Biochemist: The target is an Ig-like C2-type domain of human myomesin-3: PYFERPLQWKVTEDCQVQLTCKVTNTKKETRFQWFFQRAEMPDGQYDPETGTGLLCIEELSKKDKGIYRAMVSDDRGEDDTILDLT

The starting nanobody, numbered sequentially, is: EVQLQASGGGLVQAGGSLRLSCAASGRTSSILVSAWFRQAPGKEREFVTAISASGLLTSYTDSVKGRFTISRDNAKNTVYLEMNSLKPEDTAVYYCATDTTGDGFGALDEDDYNYWGQGTQVTVSS

Structural biologist: All structures and binding outcomes here are computed, not measured.

Biochemist: What does swapping the binder's alanine 107 to serine do in CDR3?

Structural biologist: Predicted binding is essentially unchanged, so the start remains the reference, our best design so far. Serine adds a hydrogen bond to the backbone of target Trp9, but alanine already bonds to Gln8 and Trp9 through its main chain.

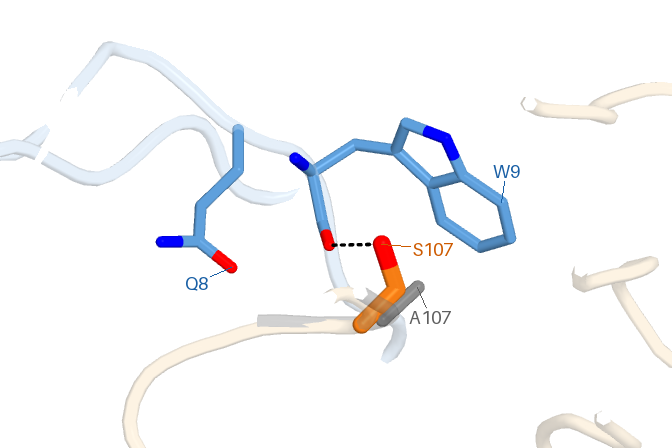
Alanine 107 to serine beside Gln8 and Trp9, with the old side chain gray, the new one orange and target residues blue. In every panel, a dashed line is a polar contact in that particular model; the text counts only contacts that most of the models share.

Biochemist: And valine 33 to threonine in CDR1, with alanine 107 to valine?

Structural biologist: Predicted affinity is higher, making this the reference. Thr33 still rests against target Trp9 but leaves Val11, while Val107 keeps alanine's contacts. Valine may fit Trp9 more snugly, though neither swap can be credited separately.

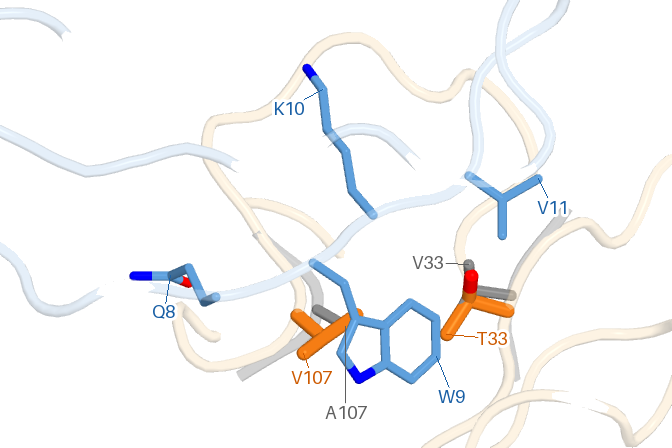
Alanine 107 to valine and valine 33 to threonine, with target Gln8, Trp9, Lys10 and Val11.

Biochemist: What about leucine 57 to phenylalanine in CDR2?

Structural biologist: It is predicted to bind worse. The ring adds target Leu85 to leucine's partners, Trp9, Val17 and Leu60. However, binder Leu56 leaves Leu60 and Val107 loses its backbone bond with Trp9, suggesting that the bulk displaces its neighbors.

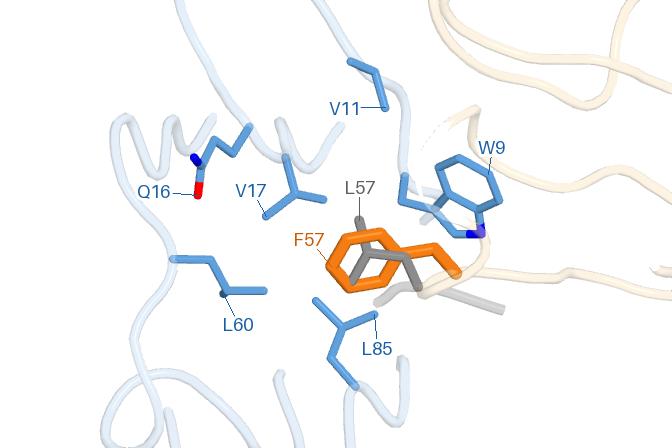
Leucine 57 to phenylalanine among target Trp9, Val17, Leu60 and Leu85.

Biochemist: Serine 59 to tryptophan, together with glycine 106 to isoleucine?

Structural biologist: Predicted binding is sharply reduced, and no reliable complex emerges. Ser59 hydrogen-bonds to target Trp9 in the reference, and Gly106 skims the same stretch. Crowding is plausible, but either swap could be responsible.

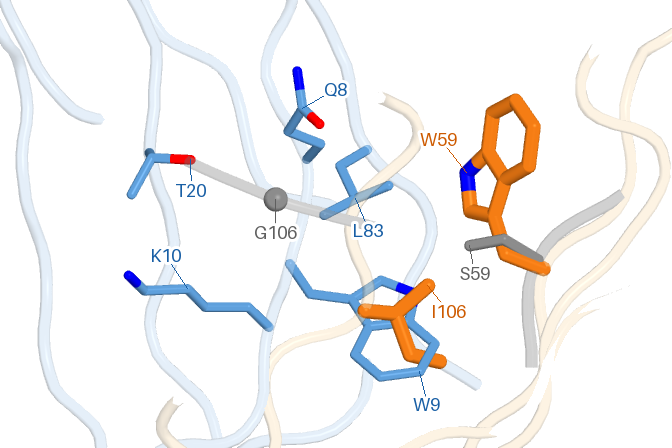
Serine 59 to tryptophan and glycine 106 to isoleucine, overlaid on the reference pose near target Gln8, Trp9, Lys10 and Thr20.

Biochemist: How does glycine 106 to glutamine fare?

Structural biologist: It scores below the reference. Glutamine reaches target Gln8 and hydrogen-bonds to Pro6 and Thr20, and binder Asp99 gains a salt bridge with Lys10. But Gly102 and Gly104 lose their backbone bonds to that lysine, which may outweigh the gains.

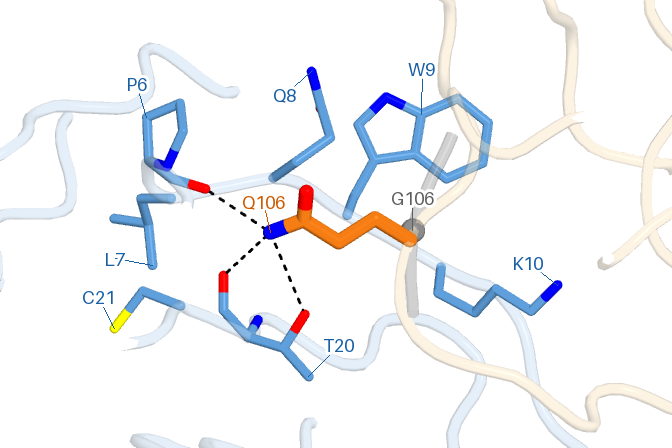
Glycine 106 to glutamine near target Pro6, Gln8 and Thr20.

Biochemist: Next door, phenylalanine 105 to tyrosine?

Structural biologist: Predicted affinity is lower. Phenylalanine lies across target Arg5, Gln8, Thr20, Cys21 and Lys22. Tyrosine retains only the Arg5 packing and the backbone bond to Thr20, so its hydroxyl apparently keeps the ring from settling.

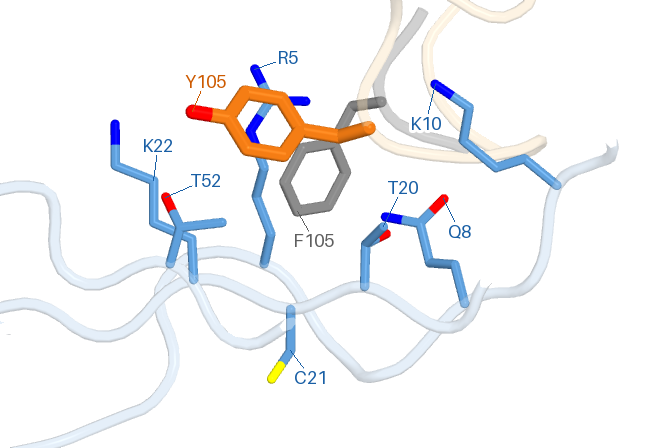
Phenylalanine 105 to tyrosine, with target Arg5, Gln8, Thr20, Cys21 and Lys22.

Biochemist: Further along CDR3, aspartate 112 to serine?

Structural biologist: This mutant is predicted to bind better and becomes the reference. Neither residue touches the target consistently, so the contacts offer no explanation.

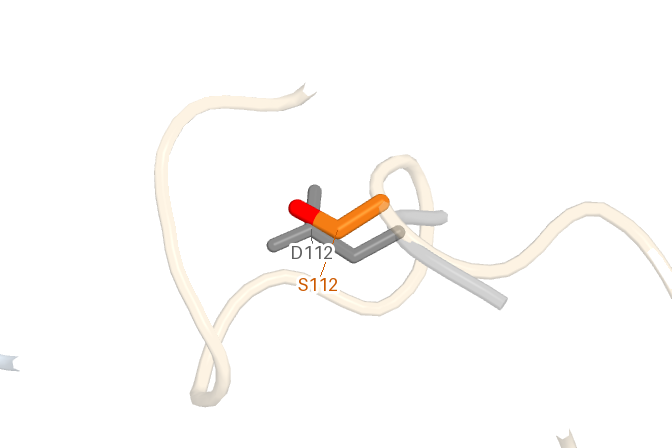
Aspartate 112 to serine, with no target residue close enough to show.

Biochemist: Leucine 56 to tyrosine, plus leucine 108 to isoleucine?

Structural biologist: The pair is predicted to bind worse. Tyr56 keeps a backbone bond to target Lys65 and adds packing against Leu60, while Ile108 meets Gln8 as leucine does. Nothing there accounts for the drop.

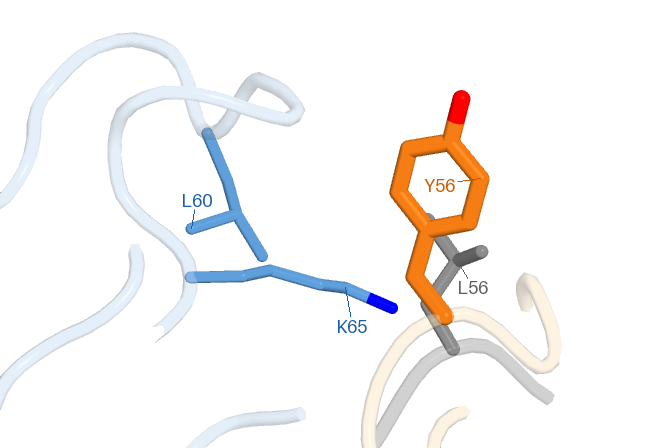
Leucine 56 to tyrosine beside target Leu60 and Lys65.

Biochemist: What of serine 52 to threonine, glycine 102 to serine and glycine 104 to histidine?

Structural biologist: That scores far below the reference. Binder Thr52 stays against target Trp9 and His104 holds on to Lys10, but Ser102 loses glycine's backbone bond to Lys10. The loop may need shapes that glycine adopts easily, though no swap is isolated.

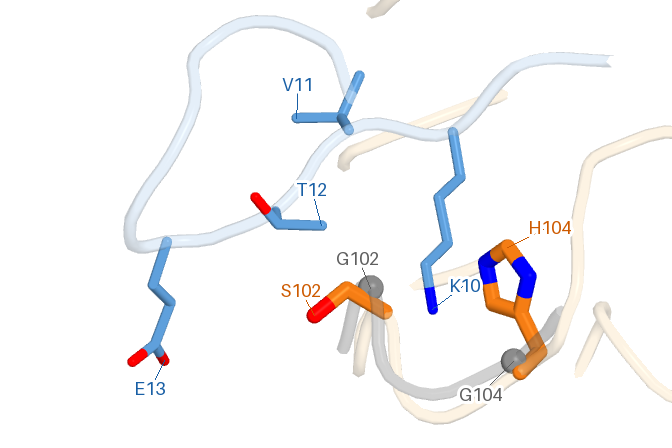
Glycine 102 to serine and glycine 104 to histidine, along target Lys10 to Glu13.

Biochemist: Serine 52 to alanine, glycine 106 to glutamine and leucine 108 to isoleucine?

Structural biologist: Predicted binding is improved, and all three enter the reference. Ala52 stays against target Trp9, and Ile108 against Gln8, though without its backbone bond. Gln106 again bonds to Pro6 and Thr20, now adding Arg5. Binder Asp99 pairs with Lys10, and while Gly104 lets go of it, Gly102 holds this time. Glutamine alone lowered predicted affinity earlier, so its value seems to depend on its surroundings.

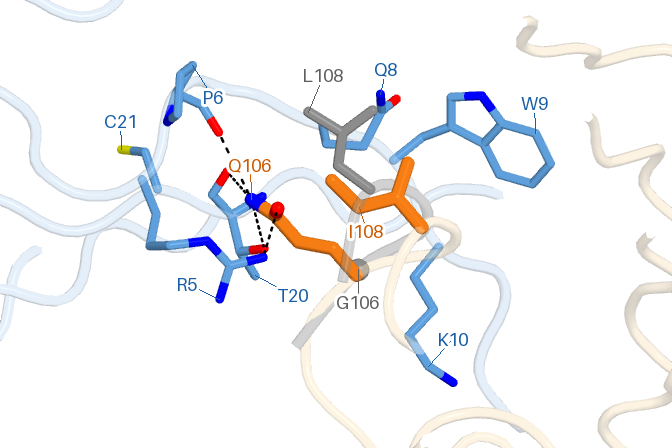
Glycine 106 to glutamine and leucine 108 to isoleucine, with target Arg5, Pro6, Gln8 and Thr20.

Biochemist: Leucine 32 to phenylalanine, leucine 56 to tyrosine and serine 59 to glutamate?

Structural biologist: Predicted affinity is about level, so the reference stands. Phe32 extends beyond target Val11 and Thr12 to Glu13, and Tyr56 still meets Leu60. Glu59 keeps a hydrogen bond to Gln8 but trades the one to Trp9 for packing.

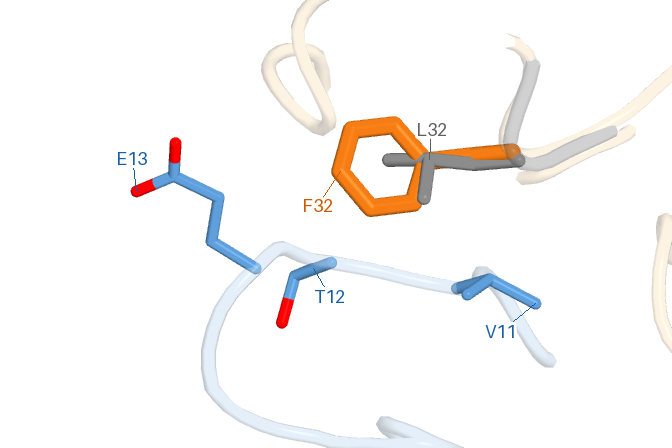
Leucine 32 to phenylalanine beside target Val11, Thr12 and Glu13.

Biochemist: And phenylalanine 105 to leucine?

Structural biologist: It is predicted to bind much worse. The ring covers target Arg5, Thr20, Cys21 and Thr52, whereas leucine only grazes Lys10 and Thr20 and loses the backbone bond to Thr20. Given the tyrosine result, this patch seems to want a flat, nonpolar ring.

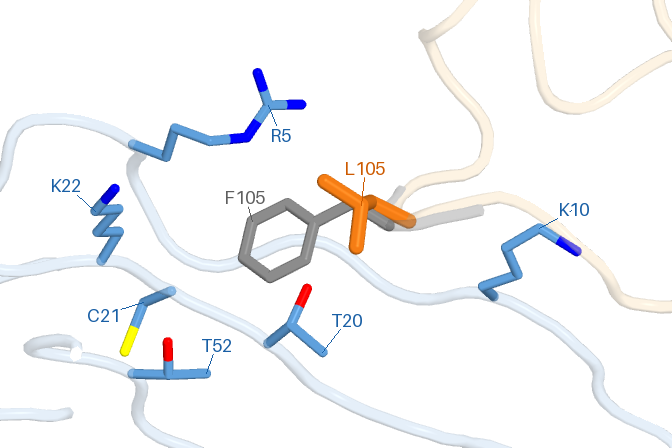
Phenylalanine 105 to leucine, with target Arg5, Lys10, Thr20, Cys21 and Thr52.

Biochemist: Suppose alanine 52 to glutamate and aspartate 99 to leucine accompany phenylalanine 105 to leucine?

Structural biologist: Predicted affinity is far lower, with no trustworthy binding arrangement. The swaps put a charge beside target Trp9 and remove Lys10's salt-bridge partner, but Leu105 alone is so damaging that their share is unknown.

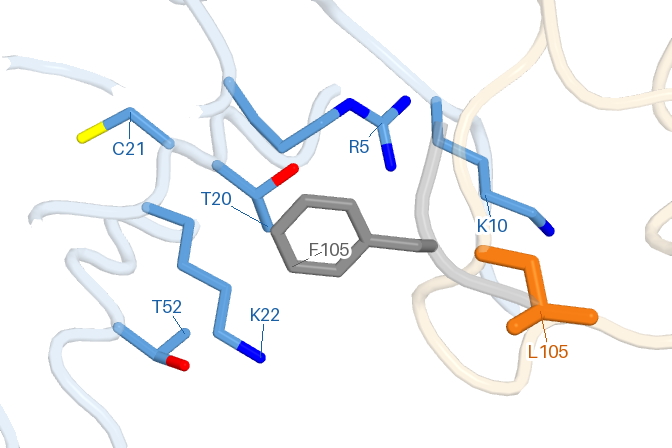
Phenylalanine 105 to leucine, overlaid on the reference pose near target Arg5, Thr20, Cys21 and Thr52.

Biochemist: Aspartate 103 to glutamate, glutamine 106 to glycine and valine 107 to asparagine?

Structural biologist: Predicted binding is reduced. Asn107 adds hydrogen bonds to target Gln8 and Trp9, but glycine gives up glutamine's bonds to Arg5, Pro6 and Thr20. Lys10 also loses the backbone bond from binder position 103 and the Asp99 salt bridge. Any of these losses could contribute.

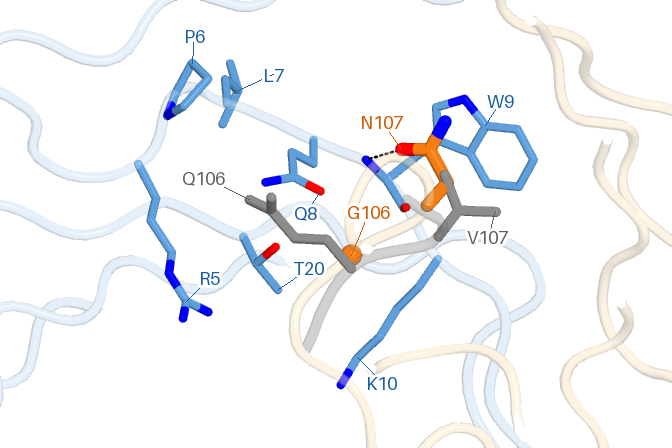
Glutamine 106 to glycine and valine 107 to asparagine, with target Arg5 to Lys10 and Thr20.

Biochemist: Leucine 32 to serine, threonine 58 to leucine and aspartate 103 to glutamate?

Structural biologist: This mutant scores level with the reference, which stays. Ser32 keeps target Val11 but not Thr12, and position 58 only brushes Trp9 either way. Here Glu103 preserves the backbone bond to Lys10, so glutamate can be accommodated.

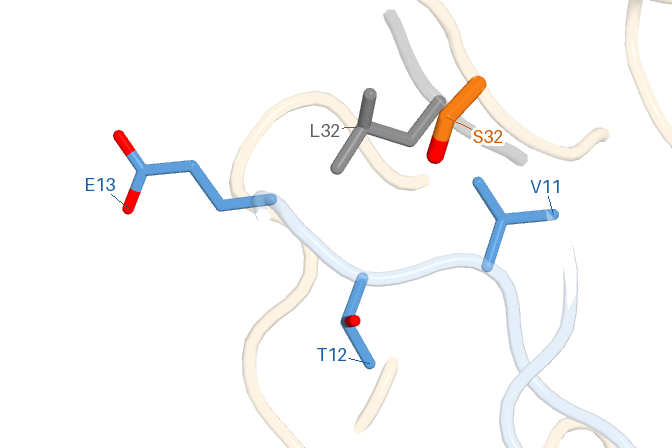
Leucine 32 to serine beside target Val11, Thr12 and Glu13.

Biochemist: Leucine 32 to phenylalanine, with aspartate 103 to threonine?

Structural biologist: Predicted affinity is lower. Phe32 again reaches target Glu13, and Thr103 keeps the backbone bond to Lys10, but binder Gly102 loses its own. Since Phe32 was tolerated in another combination, threonine is the likelier cause, perhaps by reshaping the loop.

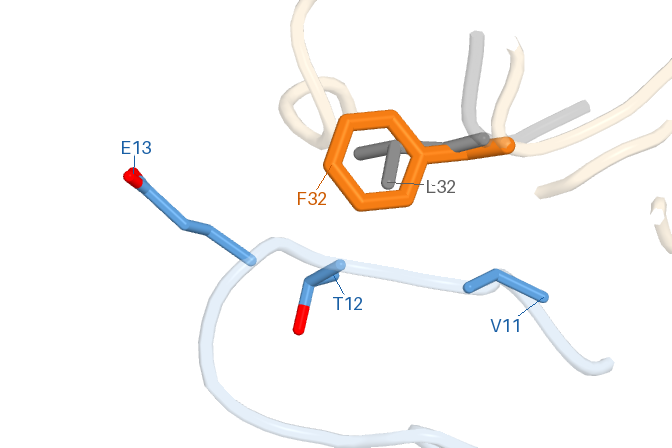
Leucine 32 to phenylalanine, with target Val11, Thr12 and Glu13.

Biochemist: Threonine 58 to lysine by itself?

Structural biologist: Predicted binding is about unchanged, and the swap is not kept. Both residues make only glancing contact with target Trp9, which probably explains the tolerance.

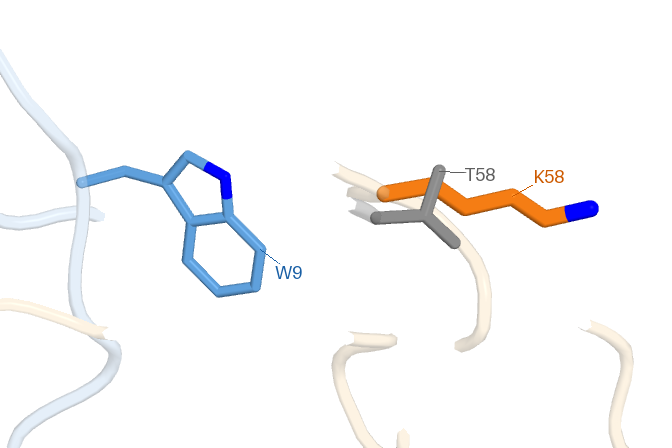
Threonine 58 to lysine near target Trp9.

Biochemist: Threonine 58 to leucine, aspartate 103 to glutamate and aspartate 109 to tyrosine?

Structural biologist: That is predicted to bind far worse. Tyr109 leans on target Arg5 but cannot replace aspartate's salt bridge. Binder Gln106 also loses Arg5, and Asp99 and Glu103 lose their bonds to Lys10. The first two swaps were tolerated together earlier, which points toward tyrosine without proving it.

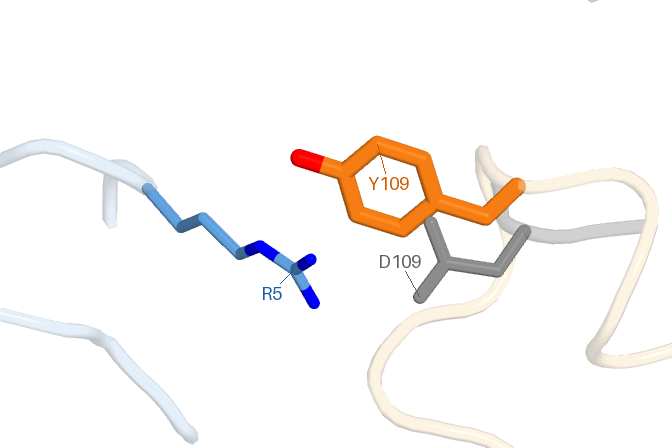
Aspartate 109 to tyrosine beside target Arg5.

Biochemist: Leucine 56 to arginine, glycine 102 to alanine and isoleucine 108 to arginine?

Structural biologist: Predicted binding is greatly reduced. Arg56 adds a bond to the backbone of target Leu60, Ala102 keeps Lys10 and touches Thr12, and Arg108 still meets Gln8. However, binder Asp99 loses its salt bridge. Added positive charge may suit the area around Arg5 and Lys10 poorly, or the loop may need its glycine.

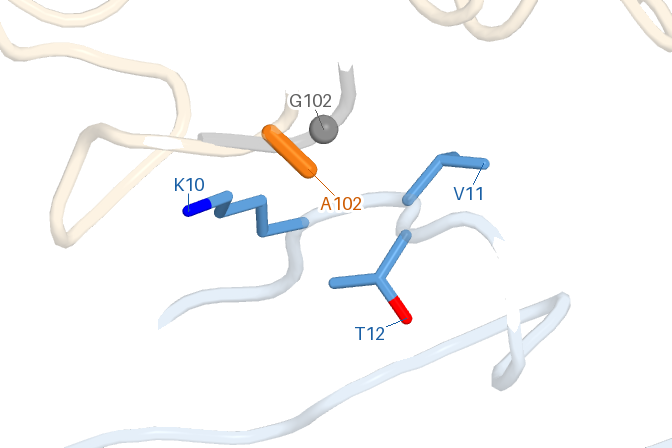
Glycine 102 to alanine near target Lys10, Val11 and Thr12.

Biochemist: Which design comes out best overall?

Structural biologist: The current reference, which is predicted to bind far better than the start. It carries valine 33 to threonine, serine 52 to alanine, glycine 106 to glutamine, alanine 107 to valine, leucine 108 to isoleucine and aspartate 112 to serine.

Its sequence is: EVQLQASGGGLVQAGGSLRLSCAASGRTSSILTSAWFRQAPGKEREFVTAIAASGLLTSYTDSVKGRFTISRDNAKNTVYLEMNSLKPEDTAVYYCATDTTGDGFQVIDEDSYNYWGQGTQVTVSS

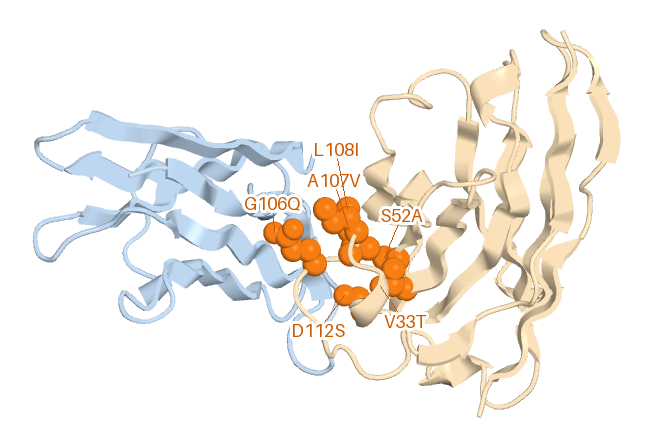
The final complex, with the target pale blue, the binder pale orange and side chains that differ from the start as orange spheres.

Biochemist: So what does this target want from a binder?

Structural biologist: The predictions favor a CDR3 that bonds to the target's Gln8 to Lys10 strand through its backbone, with glycine retained at 102. They favor phenylalanine at binder 105 over Thr20 and Cys21, and aspartates at 99 and 109 facing target Lys10 and Arg5. Around target Trp9, they prefer modest side chains: Thr33, Ala52, Leu57 and Val107. Gln106 supplies polar contacts but is favored only in combination, and serine is preferred at 112 for reasons unknown. Binder positions 32 and 58 appear permissive.

They disfavor tyrosine or leucine at 105 and phenylalanine at 57. Less certainly, since those swaps came in groups, they argue against replacing Gly102, removing either salt-bridging aspartate or adding arginines at the interface. Extra contacts often bring no predicted gain, especially when existing backbone bonds give way.